The target is an acyl carrier protein from Saccharothrix.

Target sequence: MADDKRLAEDAEDLRELIADILELPVAEVTDDAHFIDELEVDSLSAMHIVINLEKRYGIKVTDEEFKAVDSFADVRELVAAKRGAGS

Starting nanobody, numbered sequentially along the chain: EVQLVESGGGLVQAGGSLRLFCAASGFTVSGKAIAWLRQAPGKRREWVALILSGGGTIYADSVKDRFTISRDNAKNTVSLQMNSLKPEDTAIYFCARLDGLEIDLWGQGTQVTVSS

In silico complex, binder last:
């Protein structure tokens, strides 16, 4: 219950972080907005996102893994899968 | 009433194939992110394959090119086709639903045993 509230706040904090990296308003980084086609994420921005995910969550994310990620919803799901391992 | 149930596990010889199924009840798998994870005795649980809500698929290096995750919306299942099985693939395999930044639903697991 408290953990659910914290995780929801963590997800919104992550949306803000990604919006900051992309230099976009948070409102434009919707769950389904396509990173490449709609938000124009380039390889440098993608690298910054990956570095911050790895630092924030203590996970490892390869270039190939991130290539399958198209949106903010996908980022959350990748993080969830990586965090579920090892417990 | 919301649950995931794995099936398809069993004993198979090295080099063989198995297909695991993850059946969802109480929600639809369409548009949901589902992962397969596995845990061998005495080892930490590891992720195996992931199908993202957007449809993208990601595989652990140890199973890449041998395993395929797919979604069947009509049957409300996610499956894991496992080819070229090795003794190292022996584990209990779990499917899990991802929501937000964590796994919010686990199946009970199905045993896969690969003999040499």
């Amino acid at each position: 219950m408290a953990d659910d509230k914290r995780l929801a706040e963590d997800a919104e904090d992550l949306r803000e972080l990604i919006a900051d990296i992309l230099e976009l308003p948070v409102a434009e980084v919707t769950d389904d907005a396509h990173f490449i086609d709609e938000l124009e994420v380039d390889s440098l921005s993608a690298m910054h996102i990956v570095i911050n995910l790895e630092k924030r969550y203590g996970i490892k994310v390869t270039d190939e893994e991130f290539k399958a990620v198209d949106s903010f919803a996908d980022v959350r799901e990748l993080v969830a899968a990586k965090r579920g391992a090892g417990s | 009433e919301v649950q995931l149930v794995e099936s398809g596990g069993g004993l198979v010889q090295a080099g063989g194939s198995l297909r695991l199924f993850c059946a969802a009840s109480g929600f639809t798998v369409s548009g949901k992110a589902i992962a397969w994870l596995r845990q061998a005795p005495g080892k930490r649980r590891e992720w195996v394959a992931l199908i993202l809500s957007g449809g993208g698929t990601i595989y652990a290096d140890s199973v890449k090119d041998r395993f395929t995750i797919s979604r069947d919306n009509a049957k409300n299942t996610v499956s894991l086709q496992m080819n070229s099985l090795k003794p190292e693939d022996t584990a209990i395999y779990f499917c899990a639903r991802l929501d937000g930044l964590e796994i919010d639903l686990w199946g009970q697991g199905t045993q896969v045993t690969v003999s040499s």

All structures and outcomes here are computed, not measured, and each effect comes from comparing the predicted interfaces of two designs.

The first design makes the change Gly100Leu in the binder's CDR3, where the glycine only grazes the target's Arg76, Glu77 and Ala80. It is predicted to bind better than the starting nanobody and becomes the running best. The leucine rests against the target's Leu7, so the gain probably comes from having a side chain that reaches the target where glycine offers none.

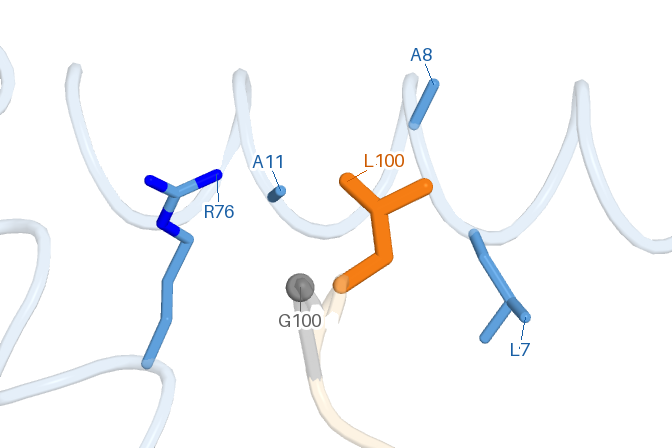
Gly100Leu, with the old residue in gray, the new one in orange and the target's Leu7, Ala8, Ala11 and Arg76 in blue. Each close-up shows one of several predicted models, with close polar atoms joined by dashes; only those that persist from model to model count as bonds in the text.

Further along CDR3, Glu102Asp shortens an acidic side chain that lies against the target's Leu7. This design ranks lower, and the glutamate stays. Aspartate still touches Leu7, so the contacts do not explain the loss, though a shorter chain may hold its charge less comfortably beside a leucine.

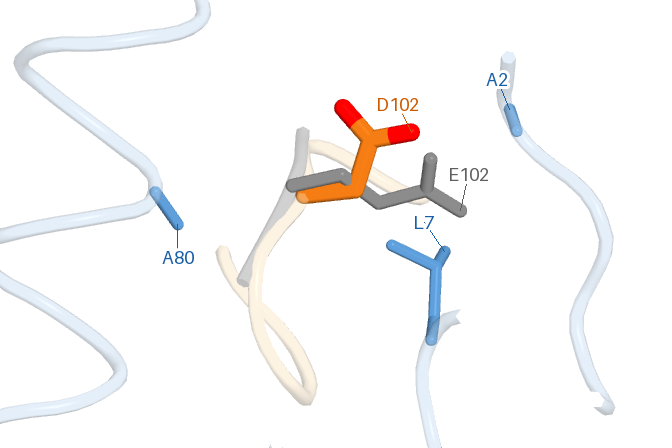
Glu102Asp near the target's Ala2, Leu7 and Ala80.

Leu50Tyr changes a CDR2 residue that sits on the target's Leu78 and Ala81. The change is predicted to weaken binding and is dropped. Tyrosine meets the same residues, and I suspect this small nonpolar patch suits a leucine better than a rigid ring with a polar tip.

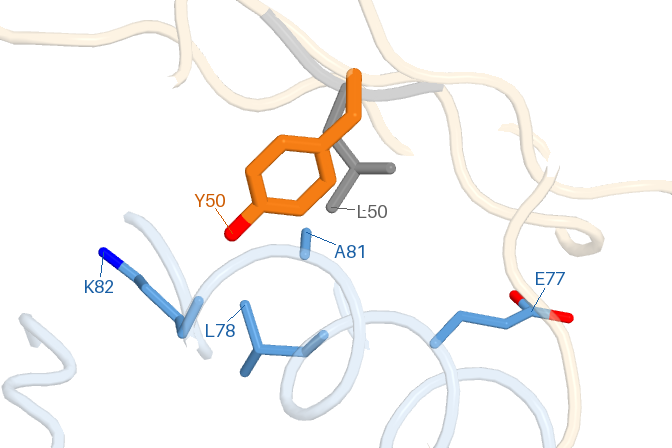
Leu50Tyr beside the target's Glu77, Leu78, Ala81 and Lys82.

Next is Leu101Met in CDR3. The leucine nestles among the target's Asp10, Ala11, Tyr57, Arg76 and Val79, and its backbone hydrogen-bonds to Arg83. The methionine design underperforms in silico, so leucine remains. Methionine reaches the target's Leu14 but gives up both Asp10 and the hydrogen bond. The pocket seems to care about shape as well as hydrophobicity.

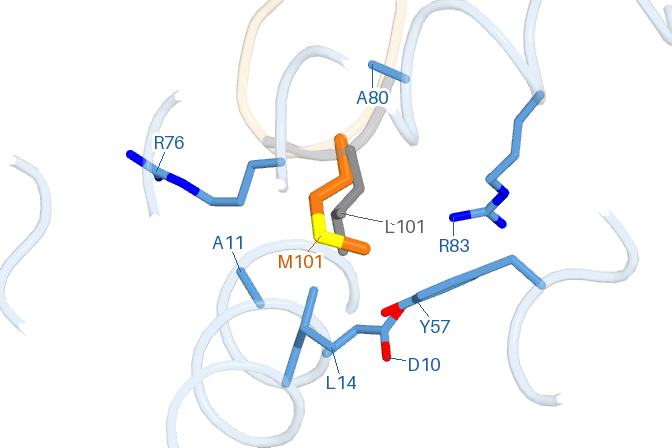
Leu101Met among the target's Asp10, Ala11, Leu14, Tyr57, Arg76 and Arg83.

Gly54Arg adds a long, basic side chain to CDR2, where the glycine makes a backbone hydrogen bond to the target's Asp74. This design is predicted to bind far better and takes over as the running best. The arginine forms a salt bridge with the target's Asp32, and the bond to Asp74 goes. Other contacts shift too: the binder's Leu52 leaves the target's Ala68, Val69 and Glu77, while framework Leu37 meets the target's Gly84. Giving this uncharged stretch of loop a positive charge opposite an acidic surface is a plausible benefit, but with so much moving I would not credit the salt bridge alone.

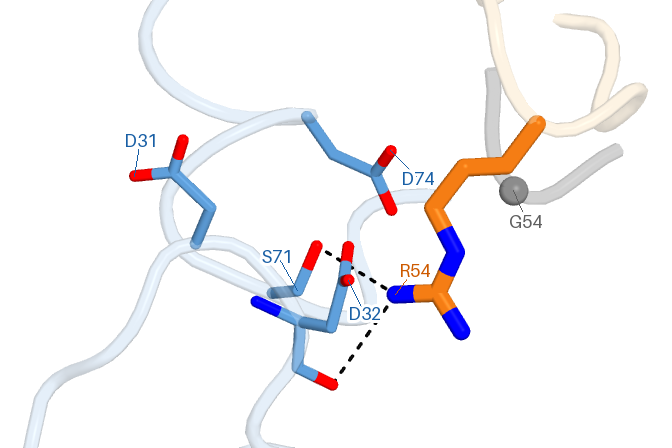
Gly54Arg facing the target's Asp31, Asp32, Ser71 and Asp74.

In the same loop, Leu52Lys replaces a leucine whose remaining contact is with the target's Asp74. It ranks higher, and the running best now carries Lys52, Arg54 and Leu100. The lysine lies along Asp74, forms salt bridges with it and Asp70, and hydrogen-bonds to the target's backbone at Ala68. Elsewhere, the binder's Trp47 gains the target's Leu78, its Asp61 hydrogen-bonds to Thr62, and its Leu50 trades Ala81 for Glu77. The likely advantage is that an amine can pair with carboxylates and a backbone carbonyl, which a leucine can only cover.

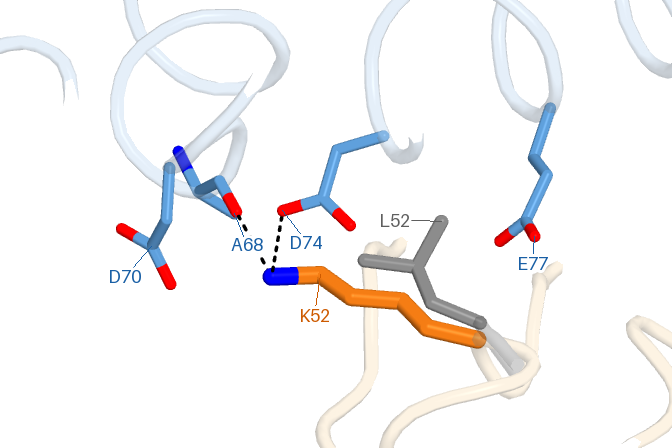
Leu52Lys with the target's Ala68, Asp70, Asp74 and Glu77.

Back in CDR3, Leu100Glu puts an acid in place of the leucine, which now touches the target's Leu7 and Ala8. The ranking is about the same, and Leu100 is kept. Glutamate exchanges those nonpolar contacts for a salt bridge with the target's Arg76. The position apparently has a choice of partners, and either serves about equally well.

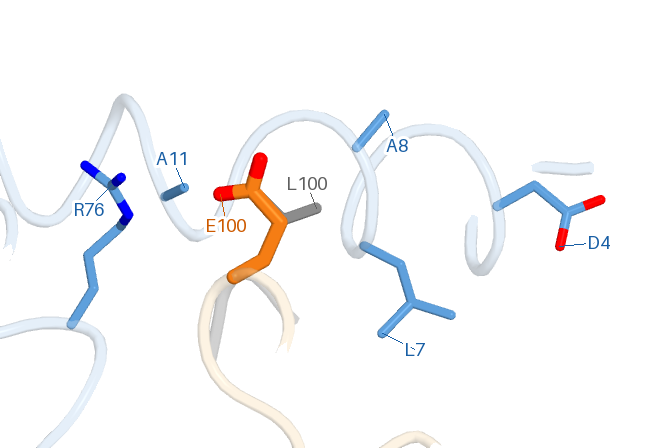
Leu100Glu near the target's Asp4, Leu7, Ala8, Ala11 and Arg76.

Arg54Gly restores the original glycine, removing the arginine that lies against the target's Asp32 and pairs with its charge. Predicted binding is essentially unchanged, and the running best keeps its arginine. Glycine holds no lasting contact with the target, although the binder's Trp47 gains a hydrogen bond to Glu65. So a change that brought a large gain can now be undone at no clear cost. Perhaps Lys52 supplies the positive charge the loop needs, making the arginine redundant. The value of a residue can depend on what has changed around it.

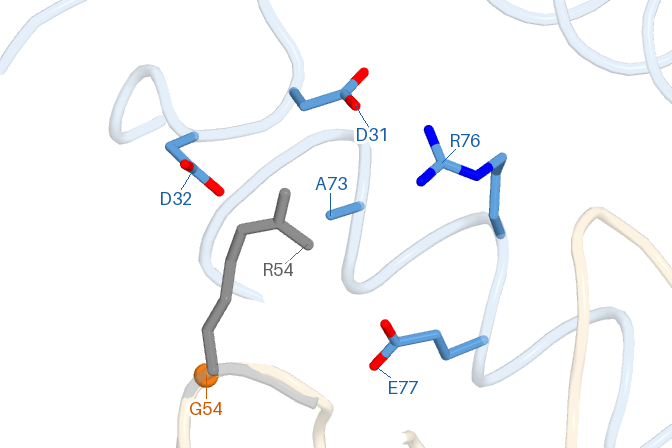
Arg54Gly opposite the target's Asp31, Asp32, Ala73, Arg76 and Glu77.

Leu101Phe brings an aromatic ring into the pocket where the leucine meets the target's Asp10, Ala11, Tyr57, Arg76 and Val79. The design is predicted to bind worse and is set aside. Phenylalanine preserves the backbone hydrogen bond to Arg83 but, like methionine, gains Leu14 and loses Asp10. The neighboring binder residue, Leu100, also slips off the target's Ala8, while the hydrogen bond from Trp47 to Glu65 appears again. The ring may be too bulky to fit without nudging the loop.

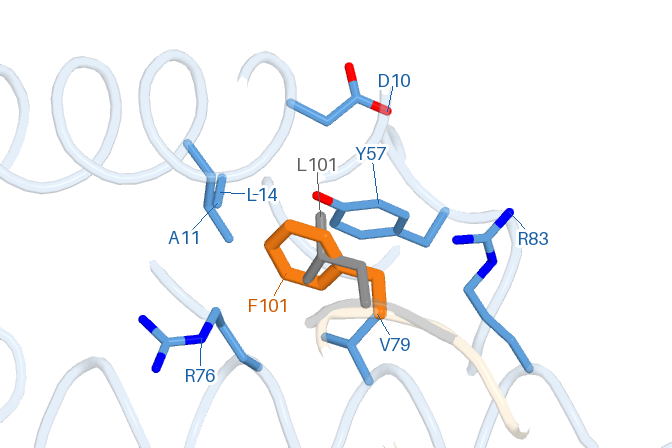
Leu101Phe among the target's Asp10, Ala11, Leu14, Tyr57, Val79 and Arg83.

Leu101Ala trims the same leucine to a methyl group in that pocket around the target's Ala11, Tyr57 and Val79. It ranks worse, so Leu101 stays. Of this residue's contacts, only the backbone hydrogen bond to Arg83 survives, and a new touch between the binder's Leu37 and the target's Ala85 does not compensate. Alanine presumably leaves the pocket empty. Together with methionine and phenylalanine, this suggests that the pocket needs filling and that leucine's compact, branched shape does it best.

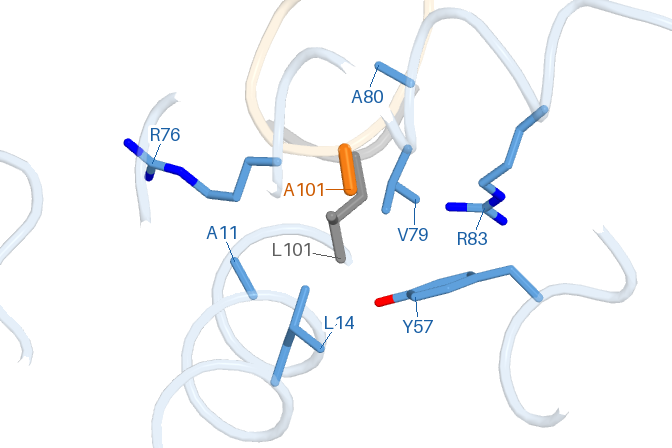
Leu101Ala with the target's Ala11, Leu14, Tyr57, Arg76, Val79 and Arg83.

Arg54Phe swaps the CDR2 arginine, and its salt bridge to the target's Asp32, for an uncharged ring. The design performs about as well in silico as the running best, which is retained. Phenylalanine spreads over the target's Asp31, Asp32 and Ala73, while the binder's Leu37 reaches Ala85 and its Trp47 bonds to Glu65. As with glycine, the charge at this position appears dispensable once Lys52 is present.

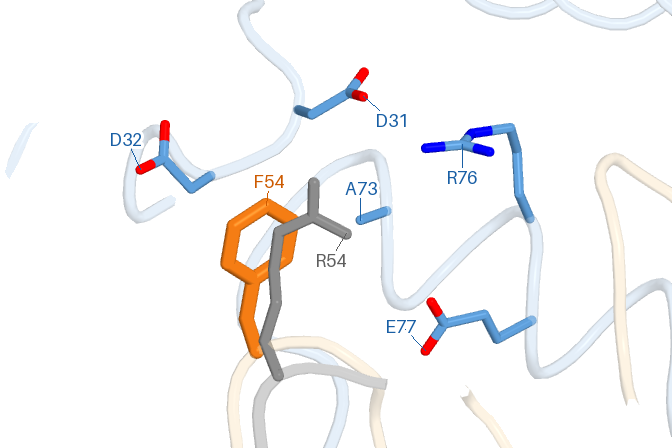
Arg54Phe beside the target's Asp31, Asp32 and Ala73.

With Arg54Lys, the residue paired with the target's Asp32 keeps its charge but has an amine in place of the guanidinium. There is no clear shift in rank, and Arg54 remains. Lysine makes the same salt bridge, though it lies less closely against Asp32. Since glycine, phenylalanine and lysine all match arginine, the position looks permissive in this background.

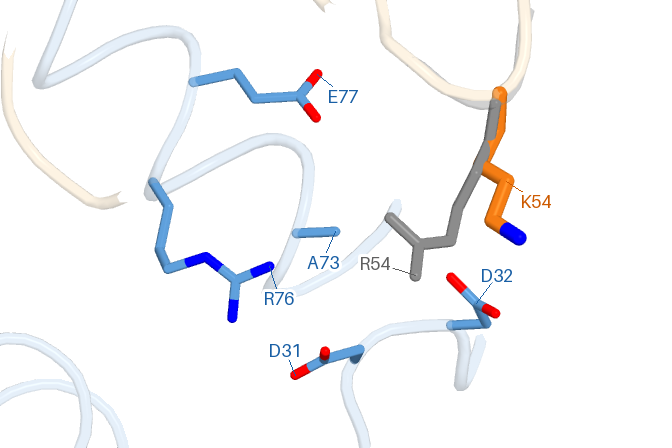
Arg54Lys near the target's Asp31, Asp32 and Ala73.

Thr57Glu alters a CDR2 threonine that just brushes the target's Ala68. The prediction hardly moves, and the change is not carried forward. Glutamate is equally marginal to Ala68, and probably sits too far from the target for its charge to matter.

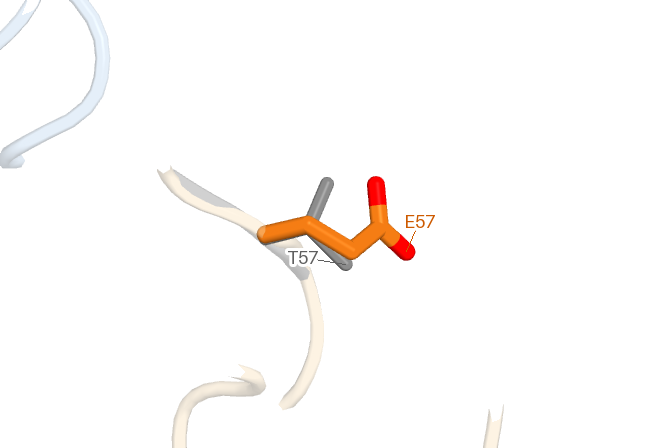
Thr57Glu, with no target residue close enough to be drawn.

Its neighbor is changed in Ile58Leu, where the binder's isoleucine covers the target's Glu65, Ala68 and Leu78. Leucine is predicted to weaken binding, so the isoleucine is kept. The new side chain holds on to Ala68 and Leu78 but loses Glu65. These residues are isomers, so the difference is likely one of shape, with isoleucine's branch close to the backbone fitting this surface more fully.

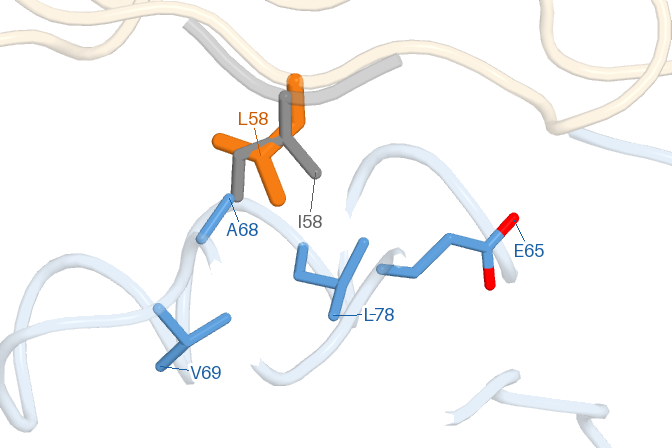
Ile58Leu against the target's Glu65, Ala68, Val69 and Leu78.

Ser53His enlarges a CDR2 residue that hydrogen-bonds to the target's Glu77 through both backbone and side chain. It ranks level with the running best, and serine stays. Histidine keeps that bonding and also leans on Glu77. Meanwhile the binder's Leu50 loses touch with Glu77, and its Trp47 bonds to Glu65. Either side chain can evidently serve as a partner for this glutamate, and the extra bulk seems to bring no net gain.

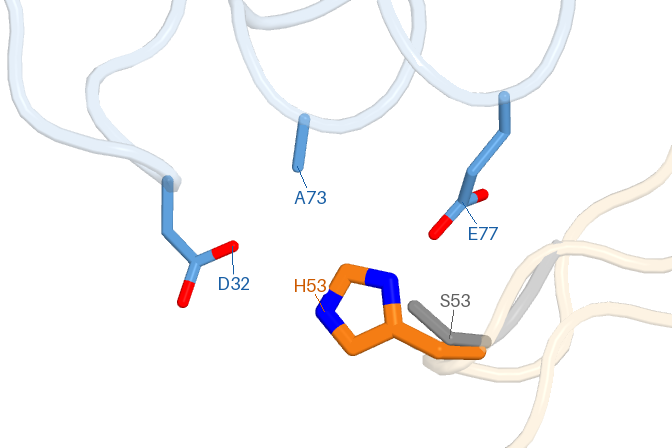
Ser53His near the target's Asp32, Ala73 and Glu77.

Leu50Glu places a negative charge where the binder's leucine now lies across the target's Glu77 and Leu78. This design is predicted to bind far worse and is discarded. The glutamate loses Leu78 and ends up against Glu77, with like charges close together, while the binder's Leu37 picks up the target's Ala85. Losing a hydrophobic contact and adding repulsion probably explains why the penalty is so much greater than with tyrosine.

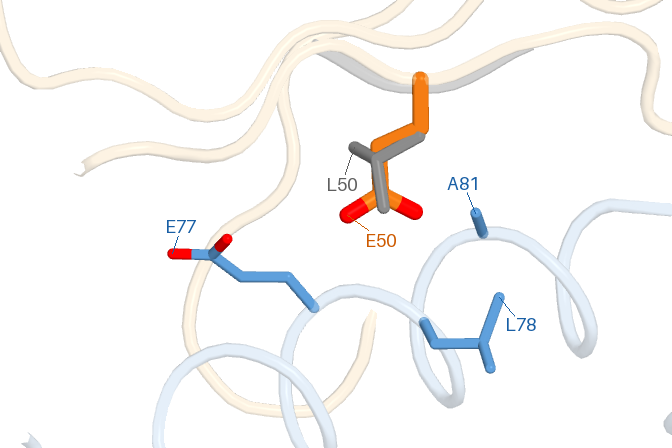
Leu50Glu beside the target's Glu77, Leu78 and Ala81.

The best design overall is Leu52Lys/Gly54Arg/Gly100Leu. It ranks far higher than the starting nanobody, and its interface is predicted with confidence.

Its sequence is: EVQLVESGGGLVQAGGSLRLFCAASGFTVSGKAIAWLRQAPGKRREWVALIKSRGGTIYADSVKDRFTISRDNAKNTVSLQMNSLKPEDTAIYFCARLDLLEIDLWGQGTQVTVSS

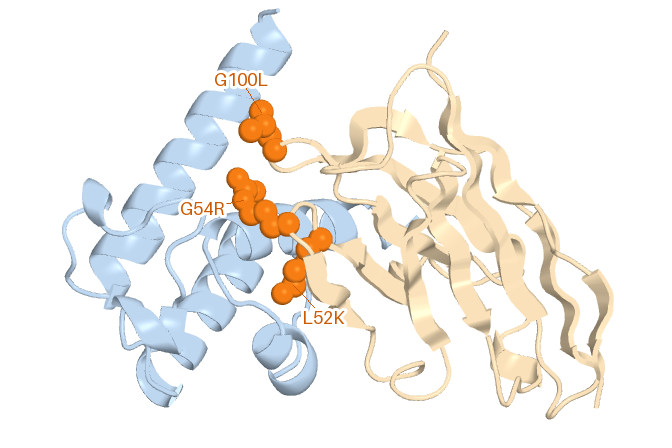
The whole final complex, with the target in pale blue, the binder in pale orange and the side chains that differ from the start as orange spheres.

For this target, the predictions favor well-fitted aliphatic side chains on its helices and positive charge facing its acidic patch. Binder position 101 does best with leucine in the pocket around the target's Ala11, Tyr57 and Val79. Leucine at 50 and isoleucine at 58 suit the surface around the target's Leu78. Lysine at 52 complements the target's Asp70 and Asp74, and position 53 keeps a hydrogen-bonding partner for Glu77. The binder's Trp47, Leu98 and Arg45 also contribute contacts, but were never varied.

Position 100 favors a side chain that reaches the target, either leucine toward Leu7 or glutamate toward Arg76, and position 102 prefers glutamate to aspartate. Arginine at 54 gives a large predicted gain while 52 is leucine, but with Lys52 in place it is one of several equivalent choices. Above all, the predictions argue against an acid at 50, next to the target's Glu77. They also disfavor aromatic rings at 50 or 101, a pocket left empty at 101, and even conservative hydrophobic swaps at 58 and 101.